Biochemist: This site mixes exposed aromatic and aliphatic side chains with carboxylates and a stretch of strand. How does a small helical binder cover the greasy parts without stranding polar groups that would rather be in water?

The target, an IrrE N-terminal-like domain-containing protein from Bacillota, is: MNQLAIRKSNLMKKRYFIDSFPIPLWQIEQAIIDQGFDIIISAKLCKSCVIKNRIFLPNTYDSISRVLLAHELGHILCHNCDIHRLDKVTRDQFESQADAFSVFFLIPIRRFKIDSKIYNSYELSELYGVPVEFIDSCVKKHLAN

The starting 63-residue minibinder is: MNNARRKYLKFVLKEARKGKDREEVWDLFLKKYGGEFSPEEIAVAQDFDIEHFSEIAKFLARQ

A model of the two together, with the target as the first chain:
């Protein structure tokens, strides 16, 4: 259970009046900017990374960017530290916590409980504006009913 | 998403809070930063501006 990630997700949704899905990218970006971080796009990257107060993202699809930004926002809100200086067990825990934040932030939990009985993973992916891989691995891992 | 569109979002969040309208904000952005980006990047930022400015301004007014 990732109680801190759930609390931070609910706080951010309330603070930014997020009540529809897919969450617009600019709202996630605005939340990150309000935390004192800058966002920079680099065509040379294949994954995100953070250096000081800068988040570097690949140039990619909106659905992937939504997850990457939410994951980094999870790190900012749940544990503000340099994860490269942590032992492997603690790094894995903090990554899982950031993943949990991204799930609870990007996915409308009550709606997902209904929608997952009706729609396949590709339909859910389109509905919530996230990659199908996010639905199949990350969302189902953290929202198992 | 590209760096011009990202830079424009930061600019809109700052300048629209001051009560400027969309055209004024866009013209100031081009004057200040237009030379830093390719025409293709500017076009993406312009599409973002047209599509999202009013919902961003609405959000800022609720603050």
């Amino acid at each position: 259970m990732n109680q801190l990630a759930i609390r931070k997700s609910n706080l951010m949704k309330k603070r930014y009046f997020i009540d529809s899905f897919p969450i617009p990218l600019w709202q996630i970006e605005q939340a990150i900017i309000d935390q004192g971080f800058d966002i920079i796009i680099s065509a040379k990257l294949c994954k995100s990374c953070v250096i000081k107060n800068r988040i570097f993202l690949p140039n990619t699809y909106d659905s992937i960017s939504r997850v990457l930004l939410a994951h980094e926002l999870g790190h900012i809100l749940c544990h503000n530290c340099d994860i490269h200086r942590l032992d492997k067990v603690t790094r894995d825990q903090f990554e899982s916590q950031a993943d949990a934040f991204s799930v609870f932030f990007l996915i409308p939990i009550r709606r997902f409980k209904i929608d997952s009985k009706i729609y396949n993973s590709y339909e859910l992916s389109e509905l919530y504006g996230v990659p199908v891989e996010f639905i199949d691995s990350c969302v189902k891992k953290h929202l198992a009913n | 998403m590209n760096n011009a569109r990202r830079k424009y979002l930061k600019f809109v969040l700052k300048e629209a809070r001051k009560g400027k309208d969309r055209e004024e904000v866009w013209d100031l952005f081009l004057k200040k930063y237009g030379g830093e980006f390719s025409p293709e990047e500017i076009a993406v930022a312009q599409d973002f501006d047209i599509e999202h400015f009013s919902e961003i301004a609405k959000f800022l007014a609720r603050q």

Structural biologist: That binder has no reliable modelled position on the target. Every structure and outcome here is computed, not measured. Each candidate carries mutations in the binder and is compared with the template, the best design so far.

Biochemist: Is predicted binding enhanced by glutamine in place of Glu24 and serine in place of Asp27?

Structural biologist: Yes, enhanced, and this becomes the template. A defined pose appears, although neither helix 2 residue keeps contact with the target. Shedding negative charge may suit an acidic site, but that is an inference.

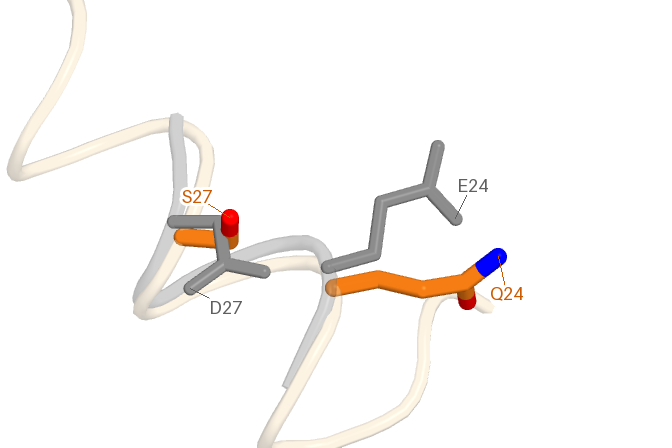
Binder Glu24 to glutamine and Asp27 to serine, with old side chains gray and new ones orange; target residues, blue in these close-ups, are too distant to appear. The close-ups each come from a single predicted structure, whose polar contacts are dashed; a bond that most other predictions lack is treated as absent in the text.

Biochemist: Aspartate in place of Asn3, alanine in place of Arg6 and tryptophan in place of Leu9: predicted gain, loss, or wash?

Structural biologist: A large loss, with no dependable pose. In the template, these helix 1 residues all engage the target: Asn3 hydrogen-bonds to the Ile41 backbone, Arg6 to the Ile39 backbone while pairing with Asp38, and Leu9 lies against Trp26 and Glu29. Any of the changes could be responsible.

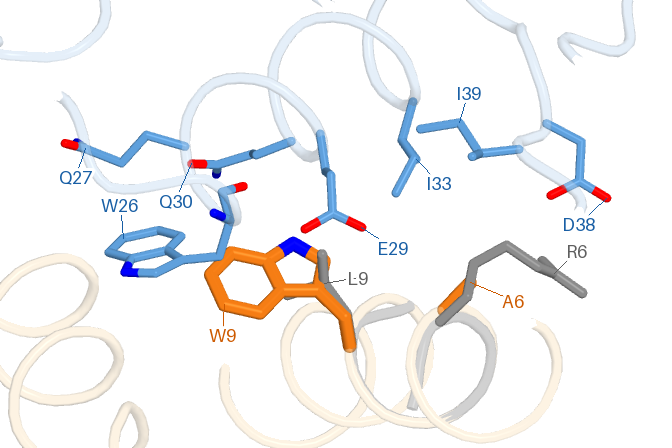
Binder Arg6 to alanine and Leu9 to tryptophan, overlaid on the template pose near target Trp26, Glu29, Asp38 and Ile39.

Biochemist: Should the binder bind better with histidine in place of Leu9 and tyrosine in place of Arg62?

Structural biologist: No, it is predicted to be far worse, and its placement becomes uncertain. A polar ring may be a poor substitute for leucine against target Trp26, but helix 3 also gives up Arg62, which rests on target Phe17.

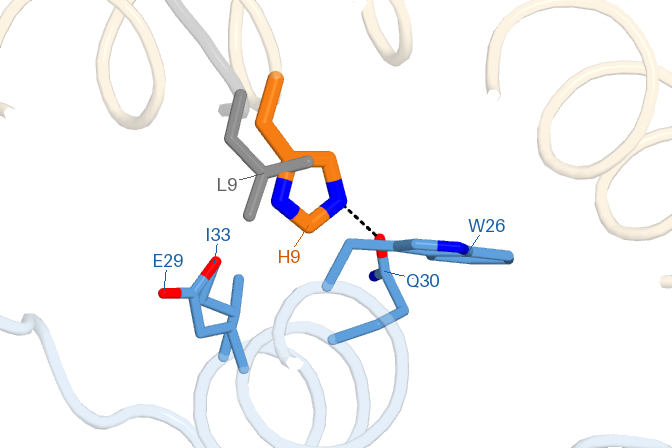
Binder Leu9 to histidine, near target Trp26, Glu29, Gln30 and Ile33.

Biochemist: Do serine in place of Met1 and histidine in place of Arg5 enhance modelled binding?

Structural biologist: No, they diminish it, leaving no clear pose. The template's terminal Met1 contacts target Glu29 and Ile41, and Arg5 forms a salt bridge with Glu29. Histidine, shorter and mostly neutral, probably cannot replace that bridge, while serine offers little packing surface.

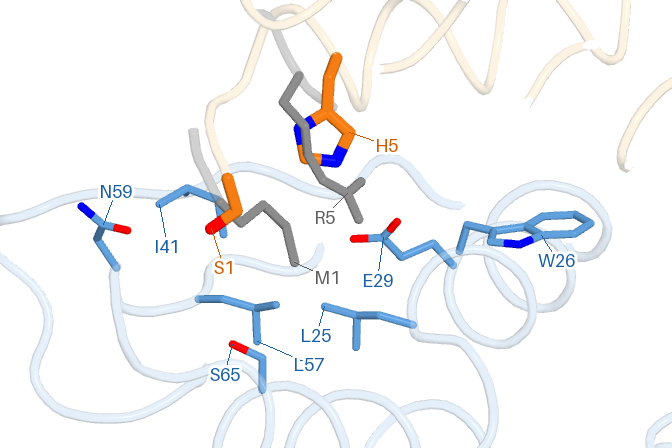
Binder Met1 to serine and Arg5 to histidine, near target Glu29 and Ile41.

Biochemist: What is the forecast for methionine in place of Asn2 and asparagine in place of Arg6?

Structural biologist: A gain, giving a new template with a shifted pose. Asn2 only grazed target Ile41, whereas Met2 lies on Ile33. Asn6 trades the salt bridge to target Asp38 for a hydrogen bond, keeps the Ile39 contacts and adds packing on Ile33. Binder Asn3 switches its hydrogen bonding from target Ile41 to Asp38 and Ile39, and Met1 loses its earlier packing. Neither mutation can be credited alone.

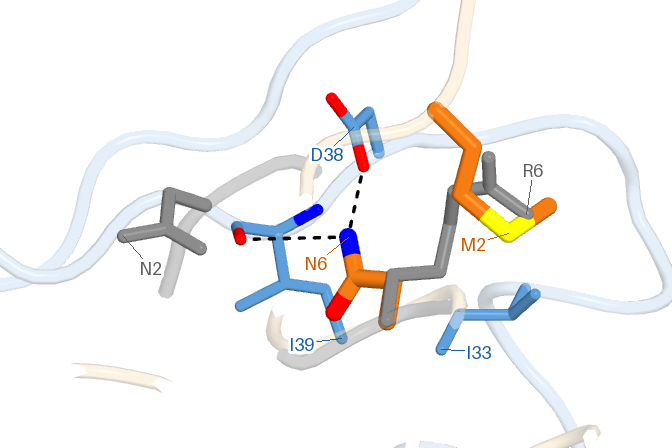
Binder Arg6 to asparagine and Asn2 to methionine, with the old binder overlaid on the new pose near target Ile33, Asp38 and Ile39.

Biochemist: Is binding expected to be better with glutamate in place of His52?

Structural biologist: No, far worse, and the pose is no longer trustworthy. His52, on helix 3, only brushes target Trp26, so the contacts do not explain so large a drop.

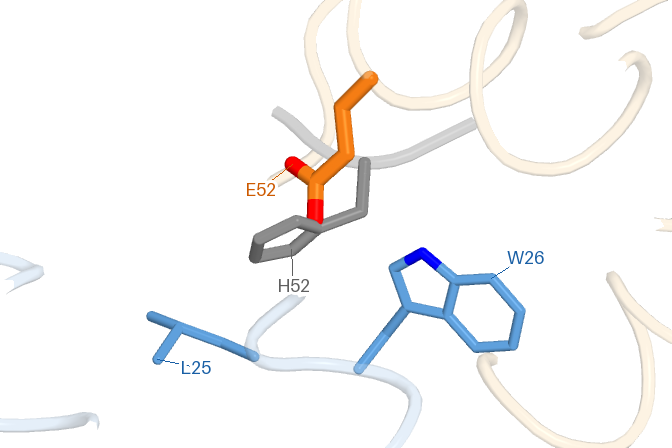
Binder His52 to glutamate, overlaid on the template pose near target Leu25 and Trp26.

Biochemist: Is computed binding enhanced by aspartate in place of Asn6 and isoleucine in place of Leu13?

Structural biologist: No, sharply diminished, without a settled pose. Asn6 hydrogen-bonds to target Asp38, which aspartate would likely repel. Leu13 sits against target Trp26 and Gln30, where isoleucine's different branching might also fit poorly.

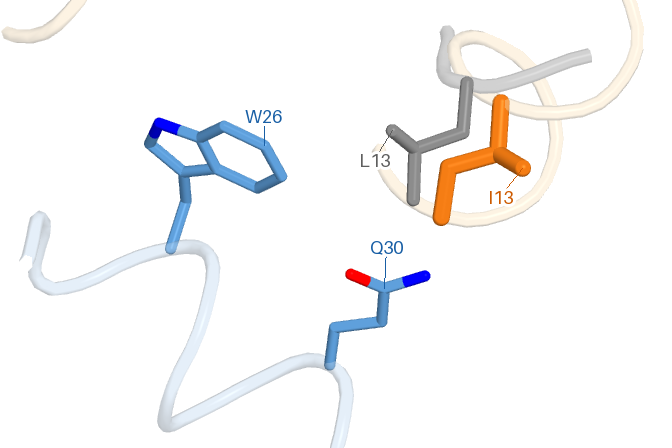
Binder Leu13 to isoleucine, overlaid on the template pose near target Trp26 and Gln30.

Biochemist: Histidine in place of Lys10 and asparagine in place of Gln63: gain, loss, or wash?

Structural biologist: A heavy predicted loss, with no credible placement. Lys10 leans on target Ile33, and the terminal Gln63 on Phe17. Both replacements are shorter and may not reach.

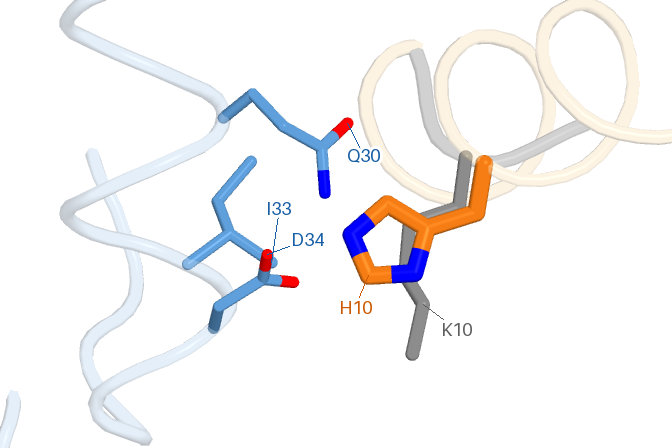
Binder Lys10 to histidine, near target Gln30, Ile33 and Asp34.

Biochemist: Would it bind better with glutamine in place of Leu13, lysine in place of Ile56 and leucine in place of Phe59?

Structural biologist: No, the prediction is far worse, and the pose is unresolved. All three template residues touch target Trp26, with Leu13 also meeting Gln30 and Phe59 meeting Phe17. Polar groups plausibly spoil that hydrophobic cover, though the effects are inseparable.

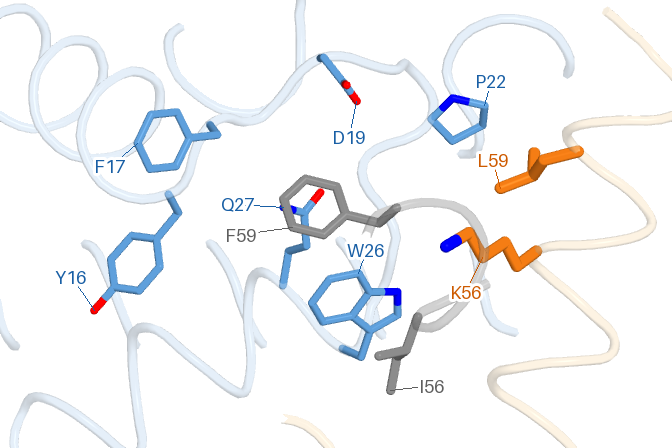
Binder Phe59 to leucine and Ile56 to lysine, overlaid on the template pose near target Phe17 and Trp26.

Biochemist: Is predicted binding enhanced by asparagine in place of both Leu9 and Arg62, with tyrosine in place of His52?

Structural biologist: No, diminished, with no firm pose. In the template, Leu9 contacts target Trp26, Glu29 and Gln30, Arg62 forms a salt bridge with Asp19, and His52 skims Trp26. The asparagines remove hydrophobic surface and a charge, either of which could matter.

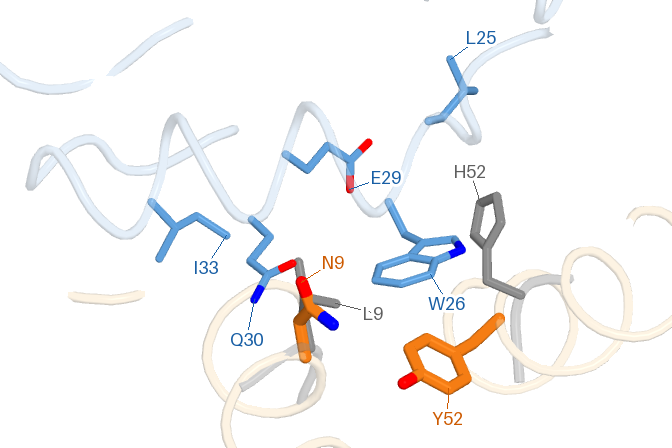
Binder Leu9 to asparagine and His52 to tyrosine, overlaid on the template pose near target Trp26, Glu29 and Gln30.

Biochemist: How do asparagine in place of Met1, aspartate in place of Leu9 and tryptophan in place of Ile56 come out?

Structural biologist: As a large computed loss, again without a reliable pose. Met1 hardly reaches target Asp38, so I suspect the others. Aspartate would put negative charge beside target Glu29, and tryptophan may crowd the spot where Ile56 meets target Trp26.

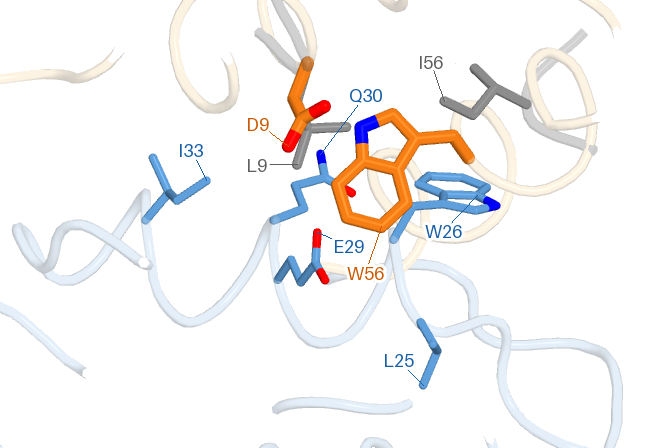
Binder Leu9 to aspartate and Ile56 to tryptophan, overlaid on the template pose near target Trp26 and Glu29.

Biochemist: Is it predicted to bind better with glutamine in place of Arg5 and glycine in place of Leu13?

Structural biologist: No, far worse, and it cannot be placed with confidence. Glutamine cannot form Arg5's salt bridge to target Glu29. Glycine removes the side chain touching target Trp26 and Gln30, and may loosen helix 1.

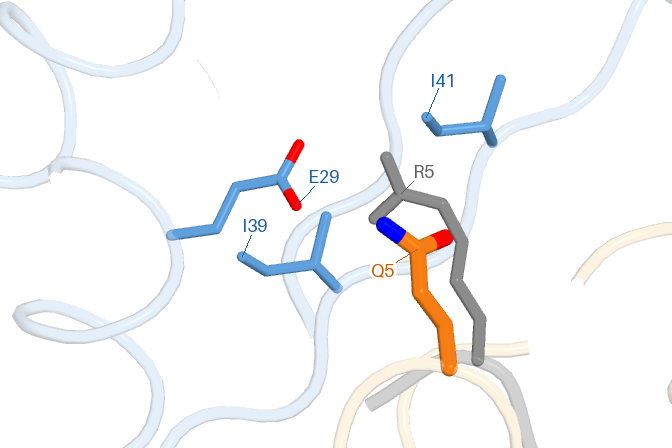
Binder Arg5 to glutamine, overlaid on the template pose near target Glu29, Ile39 and Ile41.

Biochemist: Does asparagine in place of Phe59 enhance modelled binding?

Structural biologist: Yes, greatly, and this becomes the template. Phe59 lay against target Phe17 and Trp26. Asn59 keeps the Trp26 contact and hydrogen-bonds to the target's Tyr16 backbone, which a phenyl ring cannot do. The pose shifts: binder Leu9 and Leu13 reach target Ile33, and Lys10 pairs with Asp38. Meanwhile binder Met2 leaves Ile33, and Asn3 releases Asp38. The mutation acts alone here, and a smaller, polar residue apparently lets the binder seat better.

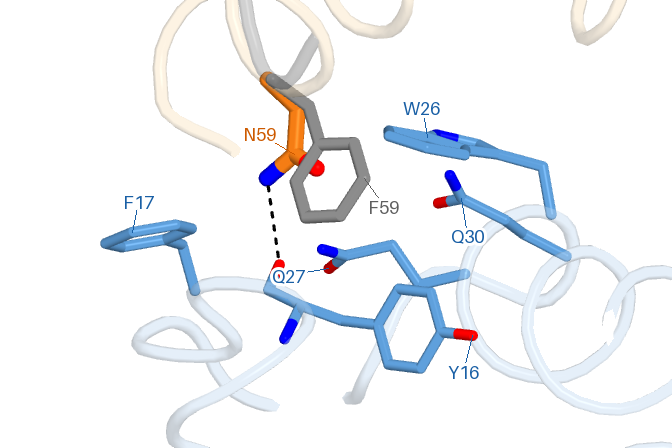
Binder Phe59 to asparagine, with the old binder overlaid on the new pose near target Tyr16, Phe17 and Trp26.

Biochemist: Histidine in place of Met2 and phenylalanine in place of Asn3: expected gain, loss, or wash?

Structural biologist: A loss. Met2 rested on target Asp38, while His2 just grazes Ile41. Asn3 scarcely met target Ile41, while Phe3 packs against it and the target's own Asn59. That added packing evidently does not secure an improvement.

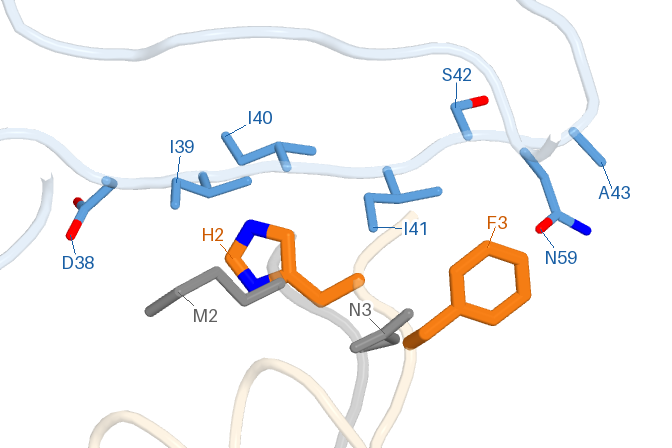
Binder Met2 to histidine and Asn3 to phenylalanine, near target Asp38, Ile41 and Asn59.

Biochemist: Should it bind better with asparagine in place of Met2, alanine in place of Asp49 and arginine in place of Ile50?

Structural biologist: Yes, it is predicted to, and this is the new template. Position 2 goes from packing on target Asp38 to brushing Ile41. Binder Met1 and Asn3 now lie against Ile41, with Asn3 hydrogen-bonding to its backbone, although Leu13 leaves target Ile33. Positions 49 and 50, on helix 3, have no lasting target contact before or after, but their more positive charge might help.

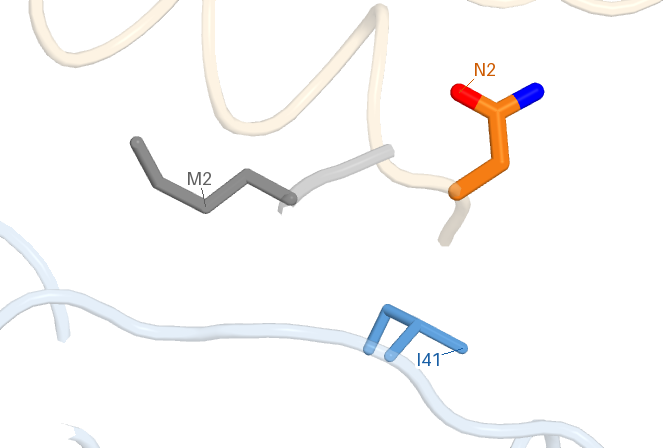
Binder Met2 to asparagine, with the old binder overlaid on the new pose near target Ile41.

Biochemist: On this template, is predicted binding enhanced by glutamate in place of His52?

Structural biologist: No, essentially unaltered, so the template stays. His52 packs against target Trp26, and Glu52 does too, adding a hydrogen bond. The same mutation was very costly earlier, so its effect depends on the surrounding design.

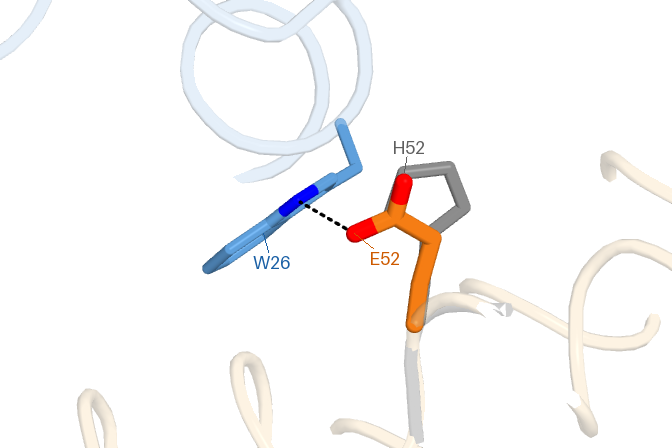
Binder His52 to glutamate, beside target Trp26.

Biochemist: And alanine in place of Val12: gain, loss, or wash?

Structural biologist: A predicted loss, though neither side chain steadily touches the target. Binder Met1 and Asn3 lose their hold on target Ile41, while Asn2 gains a hydrogen bond to the Ile39 backbone. Val12 may help position helix 1 from within the binder.

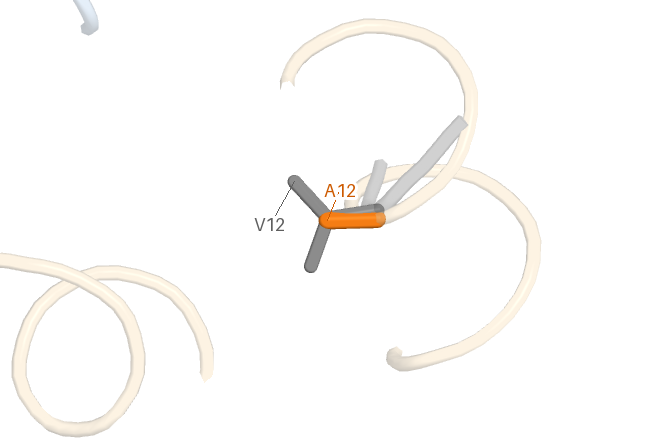
Binder Val12 to alanine, with no target residue near enough to draw.

Biochemist: Is modelled binding better with asparagine in place of Arg5, glutamine in place of Phe48 and phenylalanine in place of Ile56?

Structural biologist: No, far worse, with no convincing pose. This removes the charge that pairs with target Glu29 and alters two helix 3 residues covering target Trp26. Lost charge, added polarity and extra bulk could each contribute.

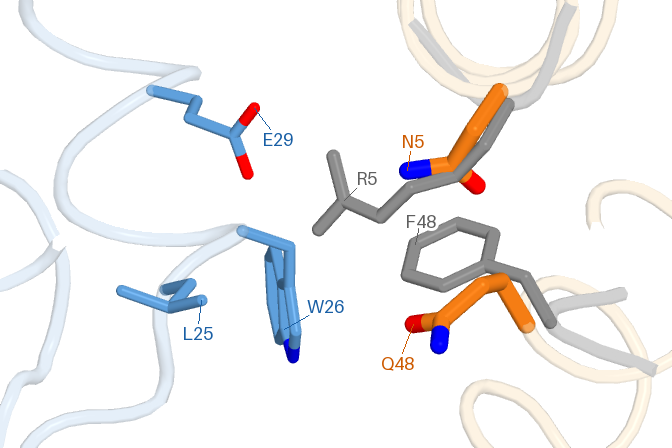
Binder Arg5 to asparagine and Phe48 to glutamine, overlaid on the template pose near target Leu25, Trp26 and Glu29.

Biochemist: Which design is best overall?

Structural biologist: The current template, which has a confident interface and is predicted to bind far better than the start. It carries forward Asn6, Gln24, Ser27, Ala49, Arg50 and Asn59, with position 2 back to asparagine.

Its sequence is: MNNARNKYLKFVLKEARKGKDREQVWSLFLKKYGGEFSPEEIAVAQDFAREHFSEIAKNLARQ

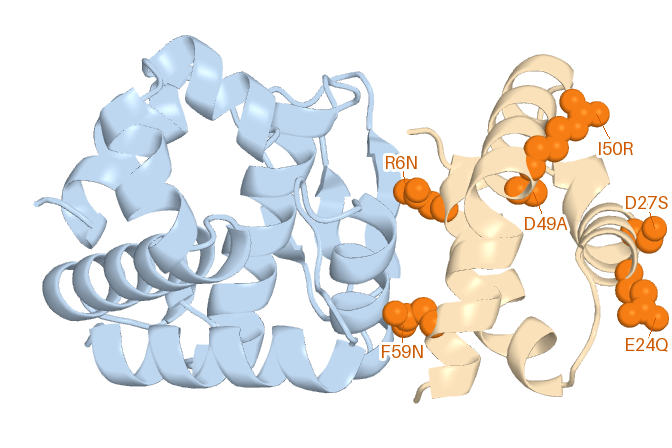
The final complex, with the target pale blue, the binder pale orange and side chains differing from the start as orange spheres.

Biochemist: So what does this target want from a binder?

Structural biologist: The predictions favor enclosing target Trp26 with binder Leu9, Phe48, His52 and Ile56, joined by the hydrogen-bonding Glu55. Binder Leu13 covers target Gln30, and Gln63 hydrogen-bonds to it and touches Phe17. They favor small amides where target backbone is available: binder Asn3 at Ile41, Asn6 at Ile39 and, best supported, Asn59 at Tyr16. Long basic side chains suit the carboxylates, with binder Arg5 at target Glu29, Lys10 at Asp38 and Arg62 at Asp19.

They disfavor trimming Val12, neutralizing Arg5, placing acids against target carboxylates, and replacing Leu9, Leu13 or Ile56 with polar or differently shaped residues. Apart from Val12, those warnings come from combined mutations, so they are less certain for any single position.